# Side-chain swaps in a minibinder against YbeY

The target was endoribonuclease YbeY from Burkholderiales.

Target sequence: MAGNKANQVANMAGKKRRTAAKGAFLELTLRMVGRDESQALNKQFRGKDSPTNVLTFGYEPLPEAVADLVFCLPVLTHEALQQNKSVGDHFLHMAIHGALHALGFDHQTEPEALVMEDLERALLARLGIPDPYAIGQAVAN

Starting binder sequence: QSTSYEGRIQLPVEGDPRKHFLRELSPGILEFLARAEEVFRDDPEMLAAARATRAGVAAARRRLR

The two are predicted to dock like this:
């Protein structure tokens, strides 16, 4: 036991200096659930007793990231209608948002949020999707 | 009732990583939504939502630059 643990720790002490980009991947599992299951998961893991649009569960970080994204379409479609968005555009925003979380991006501080939102904007723009953080953007050409 | 889809997105070391990321992600999303239509075929709200979402995602993917 001790020798095996010590060897395992010593092997990890050689730590990776190069993590992003080279040989990196993200394994995503996408799940679709209804309102009741979304609410149960949100209560259990986030302490909120309501259904939600997407939940991200990260299990492993880069360079071999592993995560689940759990979507609740009824919530997403309701949100899209309220925001005057295509449901497809809104779903893609939430999927990209969740995938970026899985890659280690966060938005708990303002600098983190600005970085993540800028990347989301750039990715969505490639799909012809309006900036989701620009209130009133619904009338773009 | 739920459905699942598992995919792997290789992150590139060359080229345009943003376009590559979207090209790797979007086919999995379309397959996932098609699967959701099958799984929730007896749930009118979920089925309608899945169909509308899949159509919108497909339209967005056709715009990918």
């Amino acid at each position: 036991m001790a020798g095996n643990k010590a060897n395992q720790v010593a092997n990890m002490a050689g730590k990776k200096r190069r993590t992003a980009a080279k040989g990196a991947f993200l394994e995503l599992t996408l799940r679709m659930v209804g309102r009741d299951e979304s609410q149960a998961l949100n209560k259990q893991f986030r302490g909120k007793d309501s259904p939600t649009n997407v939940l991200t569960f990260g299990y492993e970080p880069l360079p071999e990231a592993v995560a689940d994204l759990v979507f609740c379409l009824p919530v997403l479609t309701h949100e899209a209608l309220q925001q005057n968005k295509s449901v497809g555009d809104h779903f893609l925003h939430m999927a990209i948002h969740g995938a970026l979380h899985a890659l280690g991006f966060d938005h708990q501080t303002e600098p983190e949020a600005l970085v993540m939102e800028d990347l989301e904007r750039a990715l969505l723009a490639r799909l012809g999707i309006p900036d989701p953080y620009a209130i009133g953007q619904a009338v773009a050409n | 009732q739920s459905t699942s889809y598992e995919g792997r997105i290789q992150l590139p070391v060359e080229g345009d990583p943003r376009k590559h990321f979207l090209r790797e992600l979007s086919p999995g999303i379309l397959e996932f939504l098609a699967r959701a239509e099958e799984v929730f075929r007896d749930d009118p709200e979920m089925l309608a939502a899945a169909r509308a979402t899949r159509a919108g995602v497909a339209a967005a993917r056709r715009r990918l630059r």

All structures and outcomes here come from computation, not from measurements of binding.

## 1. Asp16→Ser and Leu25→Glu

The binder's loop residue Asp16 formed a salt bridge with target Arg126, while Leu25, in the first helix, grazed target Leu28 and Ile96. With both swapped, predicted affinity was far lower than for the starting design, which remained the parent. Neither new residue held a steady contact. Losing the bridge or placing a charge near hydrophobic residues could each have been responsible.

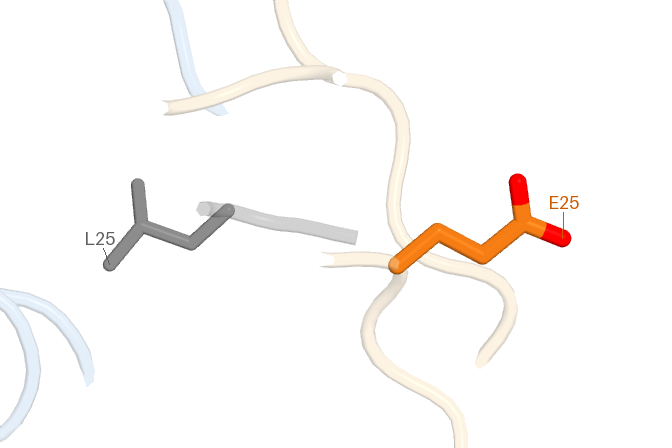
Leu25→Glu, with the old binder overlaid on the new pose and the old side chain gray, the new orange and no target residue (blue in later close-ups) near enough to draw. Dashes in these pictures mark polar contacts in a single prediction; only those that persist from model to model count as bonds in the text.

## 2. Glu6→Thr

Glu6, on the binder's strand, made only slight contact with target Leu28 and Thr29. The swap was predicted to strengthen binding, and this design became the parent. Thr6 lay against target Glu27 and hydrogen-bonded to Thr29, although binder Arg8 lost its salt bridge to Glu27. A neutral hydrogen-bonding residue probably suited this spot better than a negative charge beside Glu27.

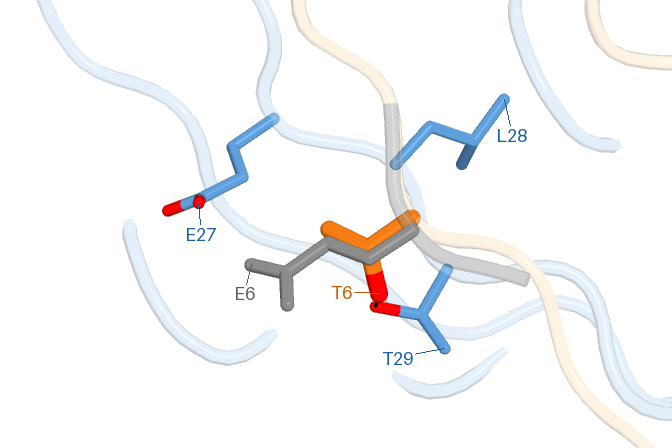
Glu6→Thr beside target Glu27, Leu28 and Thr29.

## 3. Phe32→Leu and Ala50→Leu

In the binder's first helix, Phe32 contacted target Leu30, Arg31, Met32, Phe71 and Phe91; in the second, Ala50 just reached target Leu73. The design was superior by the score, and both swaps were carried forward. Leu32 kept the ring's partners except Phe91, Leu50 rested firmly on Leu73, and the Arg8 salt bridge returned. The hydrophobic surfaces may have fitted more closely, but neither swap was tested alone.

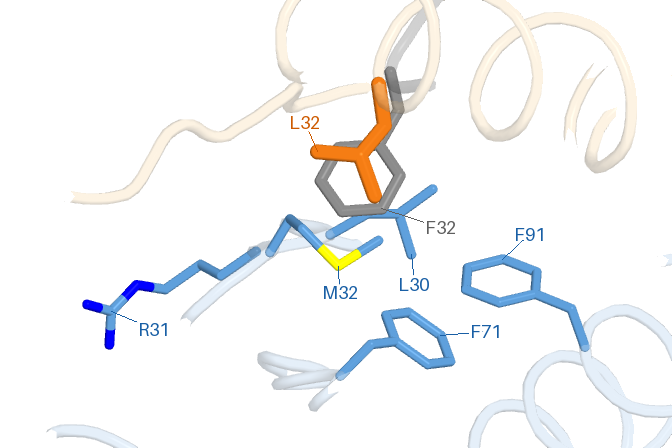
Phe32→Leu among target Leu30, Arg31, Met32, Phe71 and Phe91.

## 4. Leu32→Phe and Val57→Phe

Binder Leu32 sat against target Leu30, Arg31, Met32 and Phe71, and Val57, in the second helix, against target Gly88 and Leu92. The swaps were expected to hurt greatly and were dropped. Phe32 regained target Phe91, and Phe57 reached Leu127 but left Gly88, while binder Ser2, Ser4 and Thr6 lost contacts. The added bulk may have disturbed the seating of the strand.

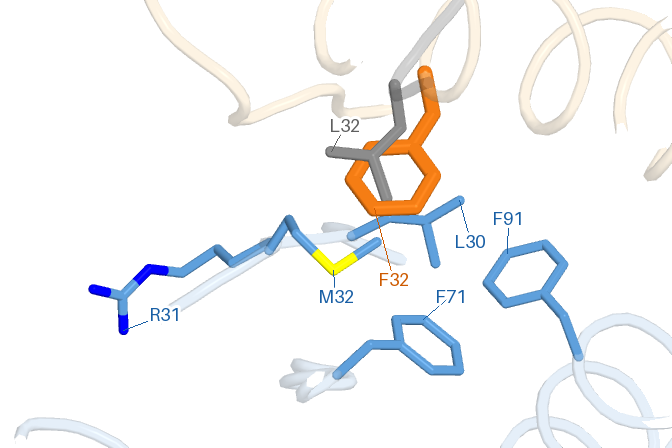
Leu32→Phe among target Leu30, Arg31, Met32, Phe71 and Phe91.

## 5. Gly7→Trp

Gly7 joined the binder's strand to target Leu28 by backbone hydrogen bonding. Predicted affinity was much lower with tryptophan, so the parent stood. Trp7 kept that bonding and touched target Leu30, but binder Ser2, Arg8 and Leu11 lost interactions. The large ring probably strained the pairing between the strands.

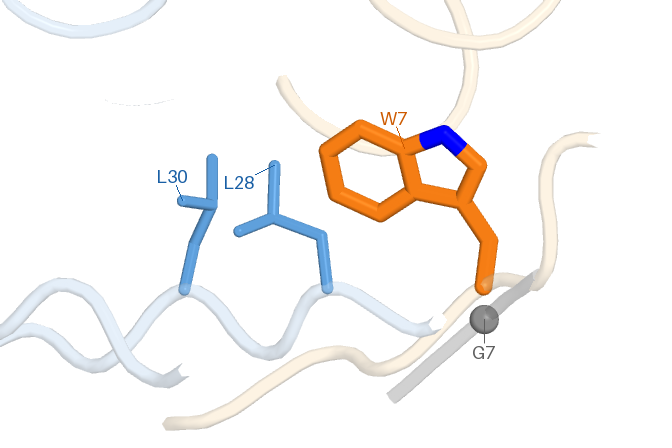
Gly7→Trp near target Leu28 and Leu30.

## 6. Ala36→Gly and Ala60→Ile

Ala36, in the binder's first helix, leaned on target Met32, and Ala60, in the second, skimmed target Leu92, Leu127 and Ile129. The design was far inferior by the score and was discarded. Gly36 had no steady partner. Ile60 pressed against target Gly88, Leu92 and Ile129, while binder Arg18 and Phe21 left target Leu123. Glycine may have loosened its helix, or isoleucine may have crowded the interface.

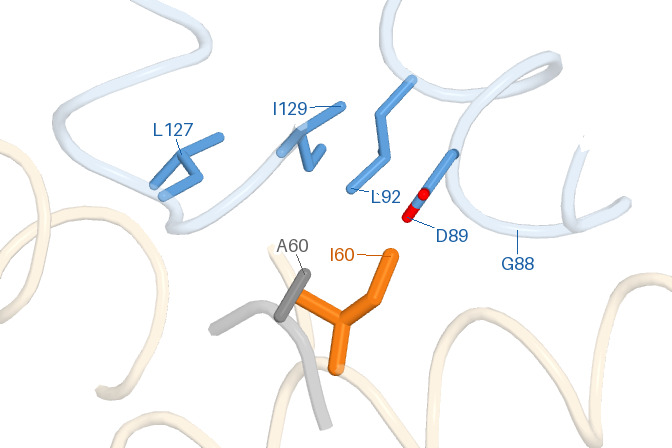
Ala60→Ile near target Gly88, Asp89, Leu92, Leu127 and Ile129.

## 7. Ser4→Glu and Leu64→Tyr

Ser4, on the binder's strand, contacted target Arg31, and Leu64, in its tail, lay against target Arg126 and Leu127. The swaps were predicted to weaken binding sharply and were not kept. Glu4 only brushed Arg31, forming no salt bridge despite the opposite charge, and Tyr64 retained leucine's partners. These modest changes did not explain so large a drop.

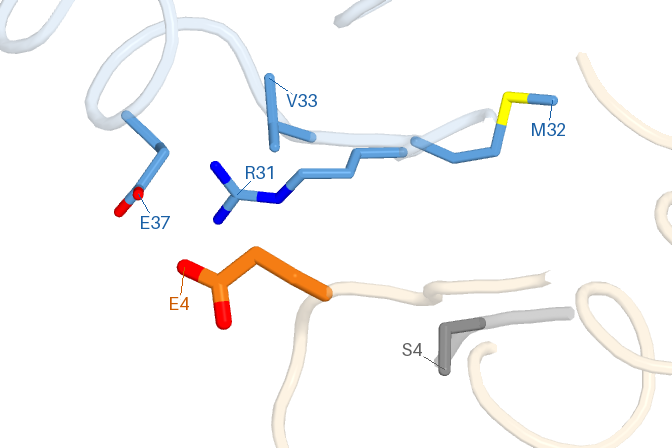
Ser4→Glu near target Arg31, Met32, Val33 and Glu37, with the old binder overlaid on the new pose.

## 8. Gln10→Phe and Ala60→Gly

Gln10, on the binder's strand, grazed target Ala24 and Phe25, and binder Ala60 lightly touched target Leu92, Leu127 and Ile129. Predicted affinity was essentially unchanged, and the parent was retained. Phe10 settled against target Gly23 and Phe25, while Gly60 stayed marginal. Binder Leu11 gave up Ala24 and Phe25 for target Leu103, so gains and losses may have cancelled.

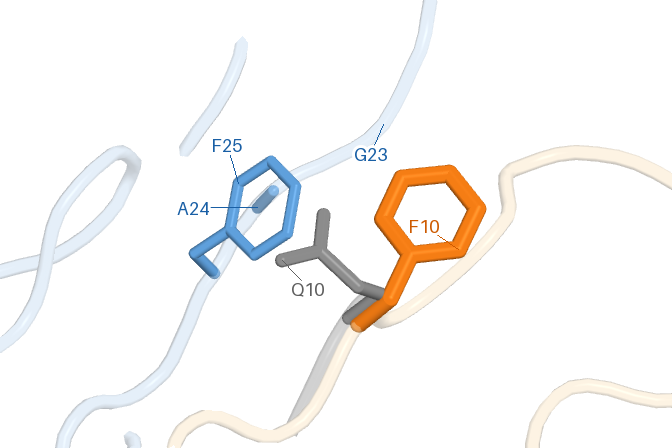
Gln10→Phe beside target Gly23, Ala24 and Phe25.

## 9. Lys19→Glu and Phe40→Met

Both residues lay in the binder's first helix, Lys19 just reaching target Arg126 and Phe40 skimming target Met32, Val33 and Gly34. The swaps were expected to hurt substantially and were set aside. Glu19 remained peripheral, Met40 had no steady contact, and binder Arg65 lost its hydrogen bonds to Arg126. That loss may have mattered, but could not be traced to either swap.

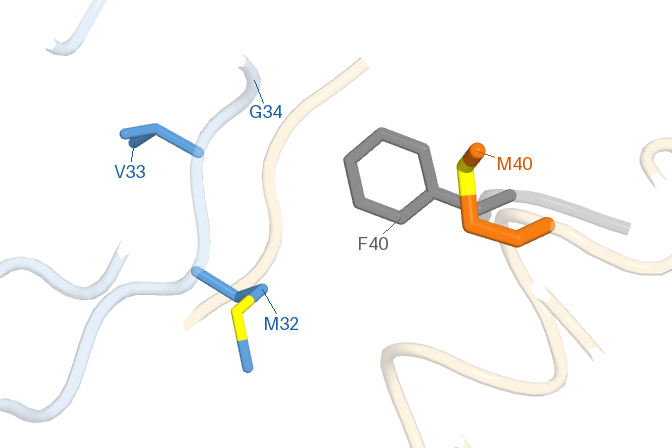
Phe40→Met near target Met32, Val33 and Gly34.

## 10. Leu11→Ile

Leu11, in the loop after the binder's strand, contacted target Ala24, Phe25 and Leu62 and bonded to the Ala24 backbone. The design was inferior by the score, so leucine stayed. Ile11 preserved the Ala24 and Phe25 interactions but exchanged Leu62 for target Gln8. Branching nearer the backbone probably fitted this site less well.

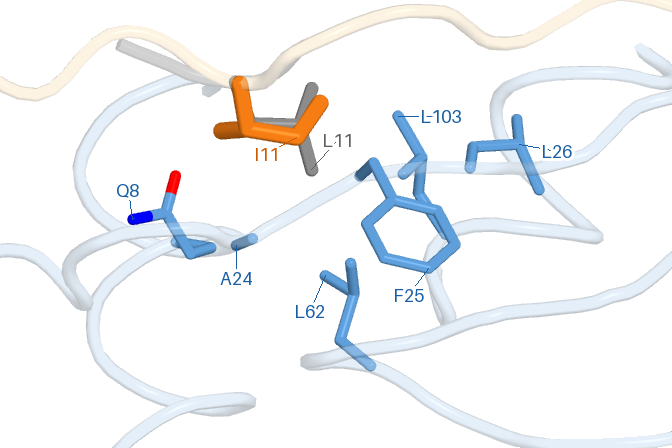
Leu11→Ile among target Gln8, Ala24, Phe25, Leu26, Leu62 and Leu103.

## 11. Gln1→Tyr and Arg8→His

The binder's terminal Gln1 hovered near target Met32, Val33, Gly34 and Glu37. Its strand residue Arg8 lay across target Phe25 and salt-bridged to Glu27. Predicted affinity was lower, and neither swap was kept. Tyr1 stayed loosely engaged, and His8 kept both partners but replaced the bridge with a hydrogen bond. The lost charge was a plausible cause, though it was not isolated.

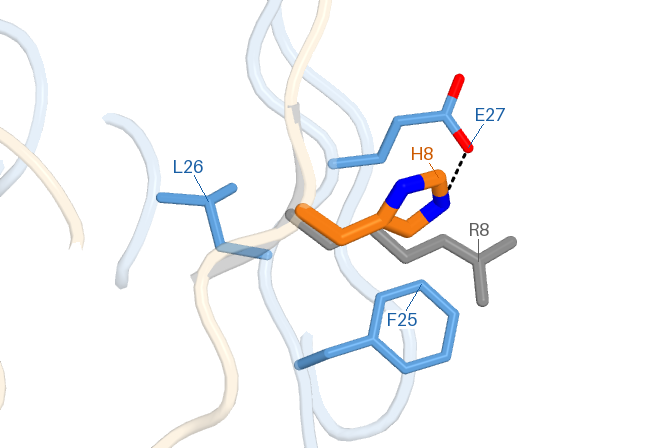
Arg8→His beside target Phe25, Leu26 and Glu27.

## 12. Thr6→Gln and Gly28→Val

Binder Thr6 contacted target Glu27 and hydrogen-bonded to Thr29, while Gly28, in the first helix, only approached target Leu30. The design was level with the parent by the score and did not replace it. Gln6 reproduced threonine's interactions, consistent with a preference for a neutral polar residue. Val28 engaged Leu30, perhaps offset by binder Thr53 leaving target Leu73 and Val87.

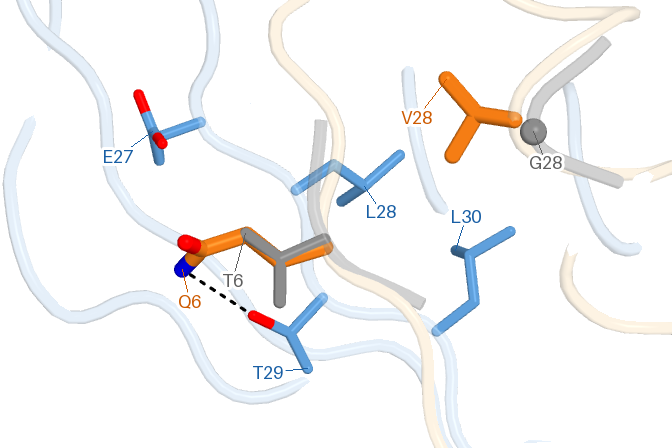
Thr6→Gln and Gly28→Val along target Glu27, Leu28, Thr29 and Leu30.

## 13. Ile29→Val

Ile29, in the binder's first helix, rested on target Phe91 and Ala95. The swap was expected neither to help nor to hurt, and isoleucine stayed. Val29 kept only Phe91, while binder Leu25 engaged target Ile96. Small adjustments nearby may have compensated for the shorter side chain.

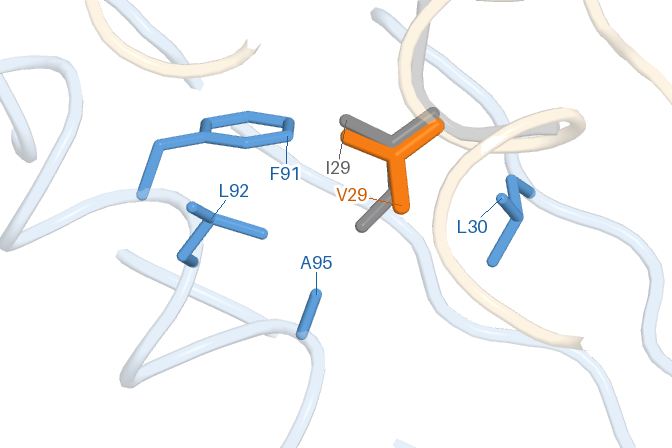
Ile29→Val near target Leu30, Phe91, Leu92 and Ala95.

## 14. Gln1→Leu and Leu64→Arg

Binder Gln1 loosely bordered target Met32, Val33, Gly34 and Glu37, and binder Leu64 contacted target Arg126 and Leu127. The pair was predicted to weaken binding greatly, leaving the parent in place. Leu1 gained hold of target Met32, Val33 and Leu73, but Arg64 had no steady partner. Lost hydrophobic contact and repulsion from Arg126 may have outweighed that gain.

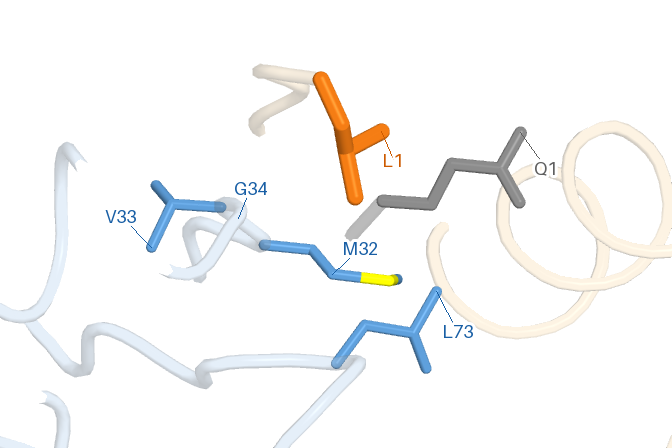
Gln1→Leu near target Met32, Val33, Gly34 and Leu73, with the old binder overlaid on the new pose.

## 15. Gln10→Asn

Binder Gln10 made glancing contact with target Ala24 and Phe25. Predicted affinity hardly moved, and the swap was not adopted. Asn10 was just as lightly engaged, suggesting a tolerant position. The binder's Arg8 lost its bridge to target Glu27, so that bridge appeared dispensable here.

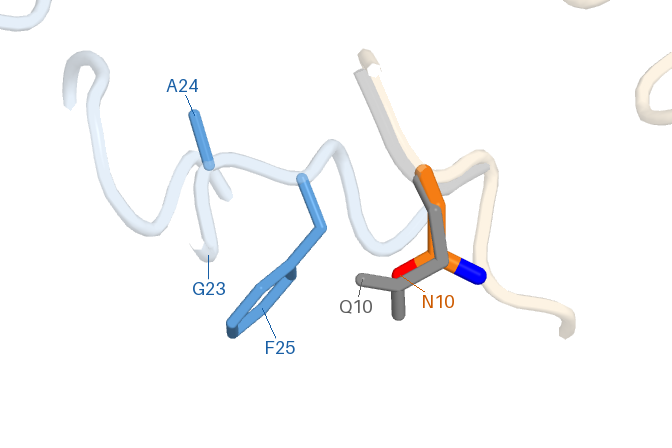
Gln10→Asn beside target Gly23, Ala24 and Phe25.

## 16. Pro17→Ser

Pro17, early in the binder's first helix, brushed target Asn11 and Met12. The design was comparable to the parent by the score, and proline was retained. Ser17 only grazed Asn11, so this position probably contributed little.

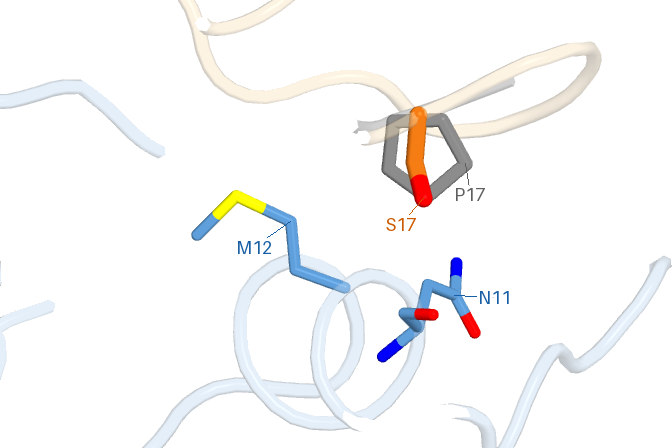
Pro17→Ser near target Asn11 and Met12.

## The final design and what the target favors

Design 3 was the best overall, carrying Glu6→Thr, Phe32→Leu and Ala50→Leu. It was far superior to the start by the score, with a confidently predicted interface.

Final binder sequence: QSTSYTGRIQLPVEGDPRKHFLRELSPGILELLARAEEVFRDDPEMLAALRATRAGVAAARRRLR

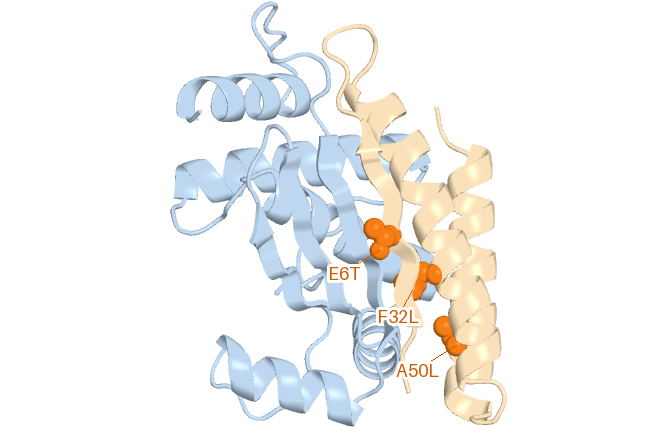
The final complex, with the target pale blue, the binder pale orange and side chains differing from the start as orange spheres.

The predictions favored a binder strand whose positions 3, 5, 7 and 9 paired with the backbone of target Met32, Leu30, Leu28 and Leu26. Threonine was preferred to glutamate at binder position 6, glycine to tryptophan at 7, and leucine to isoleucine at 11.

The modelled helices supplied mainly medium-sized hydrophobic side chains: Leu22 against target Ile96, Leu123 and Leu127; Ile29 and Leu33 against Phe91; Leu32 against Leu30, Met32 and Phe71; Leu50 against Leu73; and Val57 against Gly88 and Leu92. Target Arg126 was held by the binder's acidic Asp16, hydrophobic Leu64 and Arg65 backbone.

The predictions tolerated the swaps tried at binder positions 10, 17 and 29. They disfavored designs with added bulk at 57 or 60, glutamate at 4, 19 or 25, or replacements for Arg8, Asp16, Ala36, Phe40 or Leu64, although each of those cautions rested on paired swaps.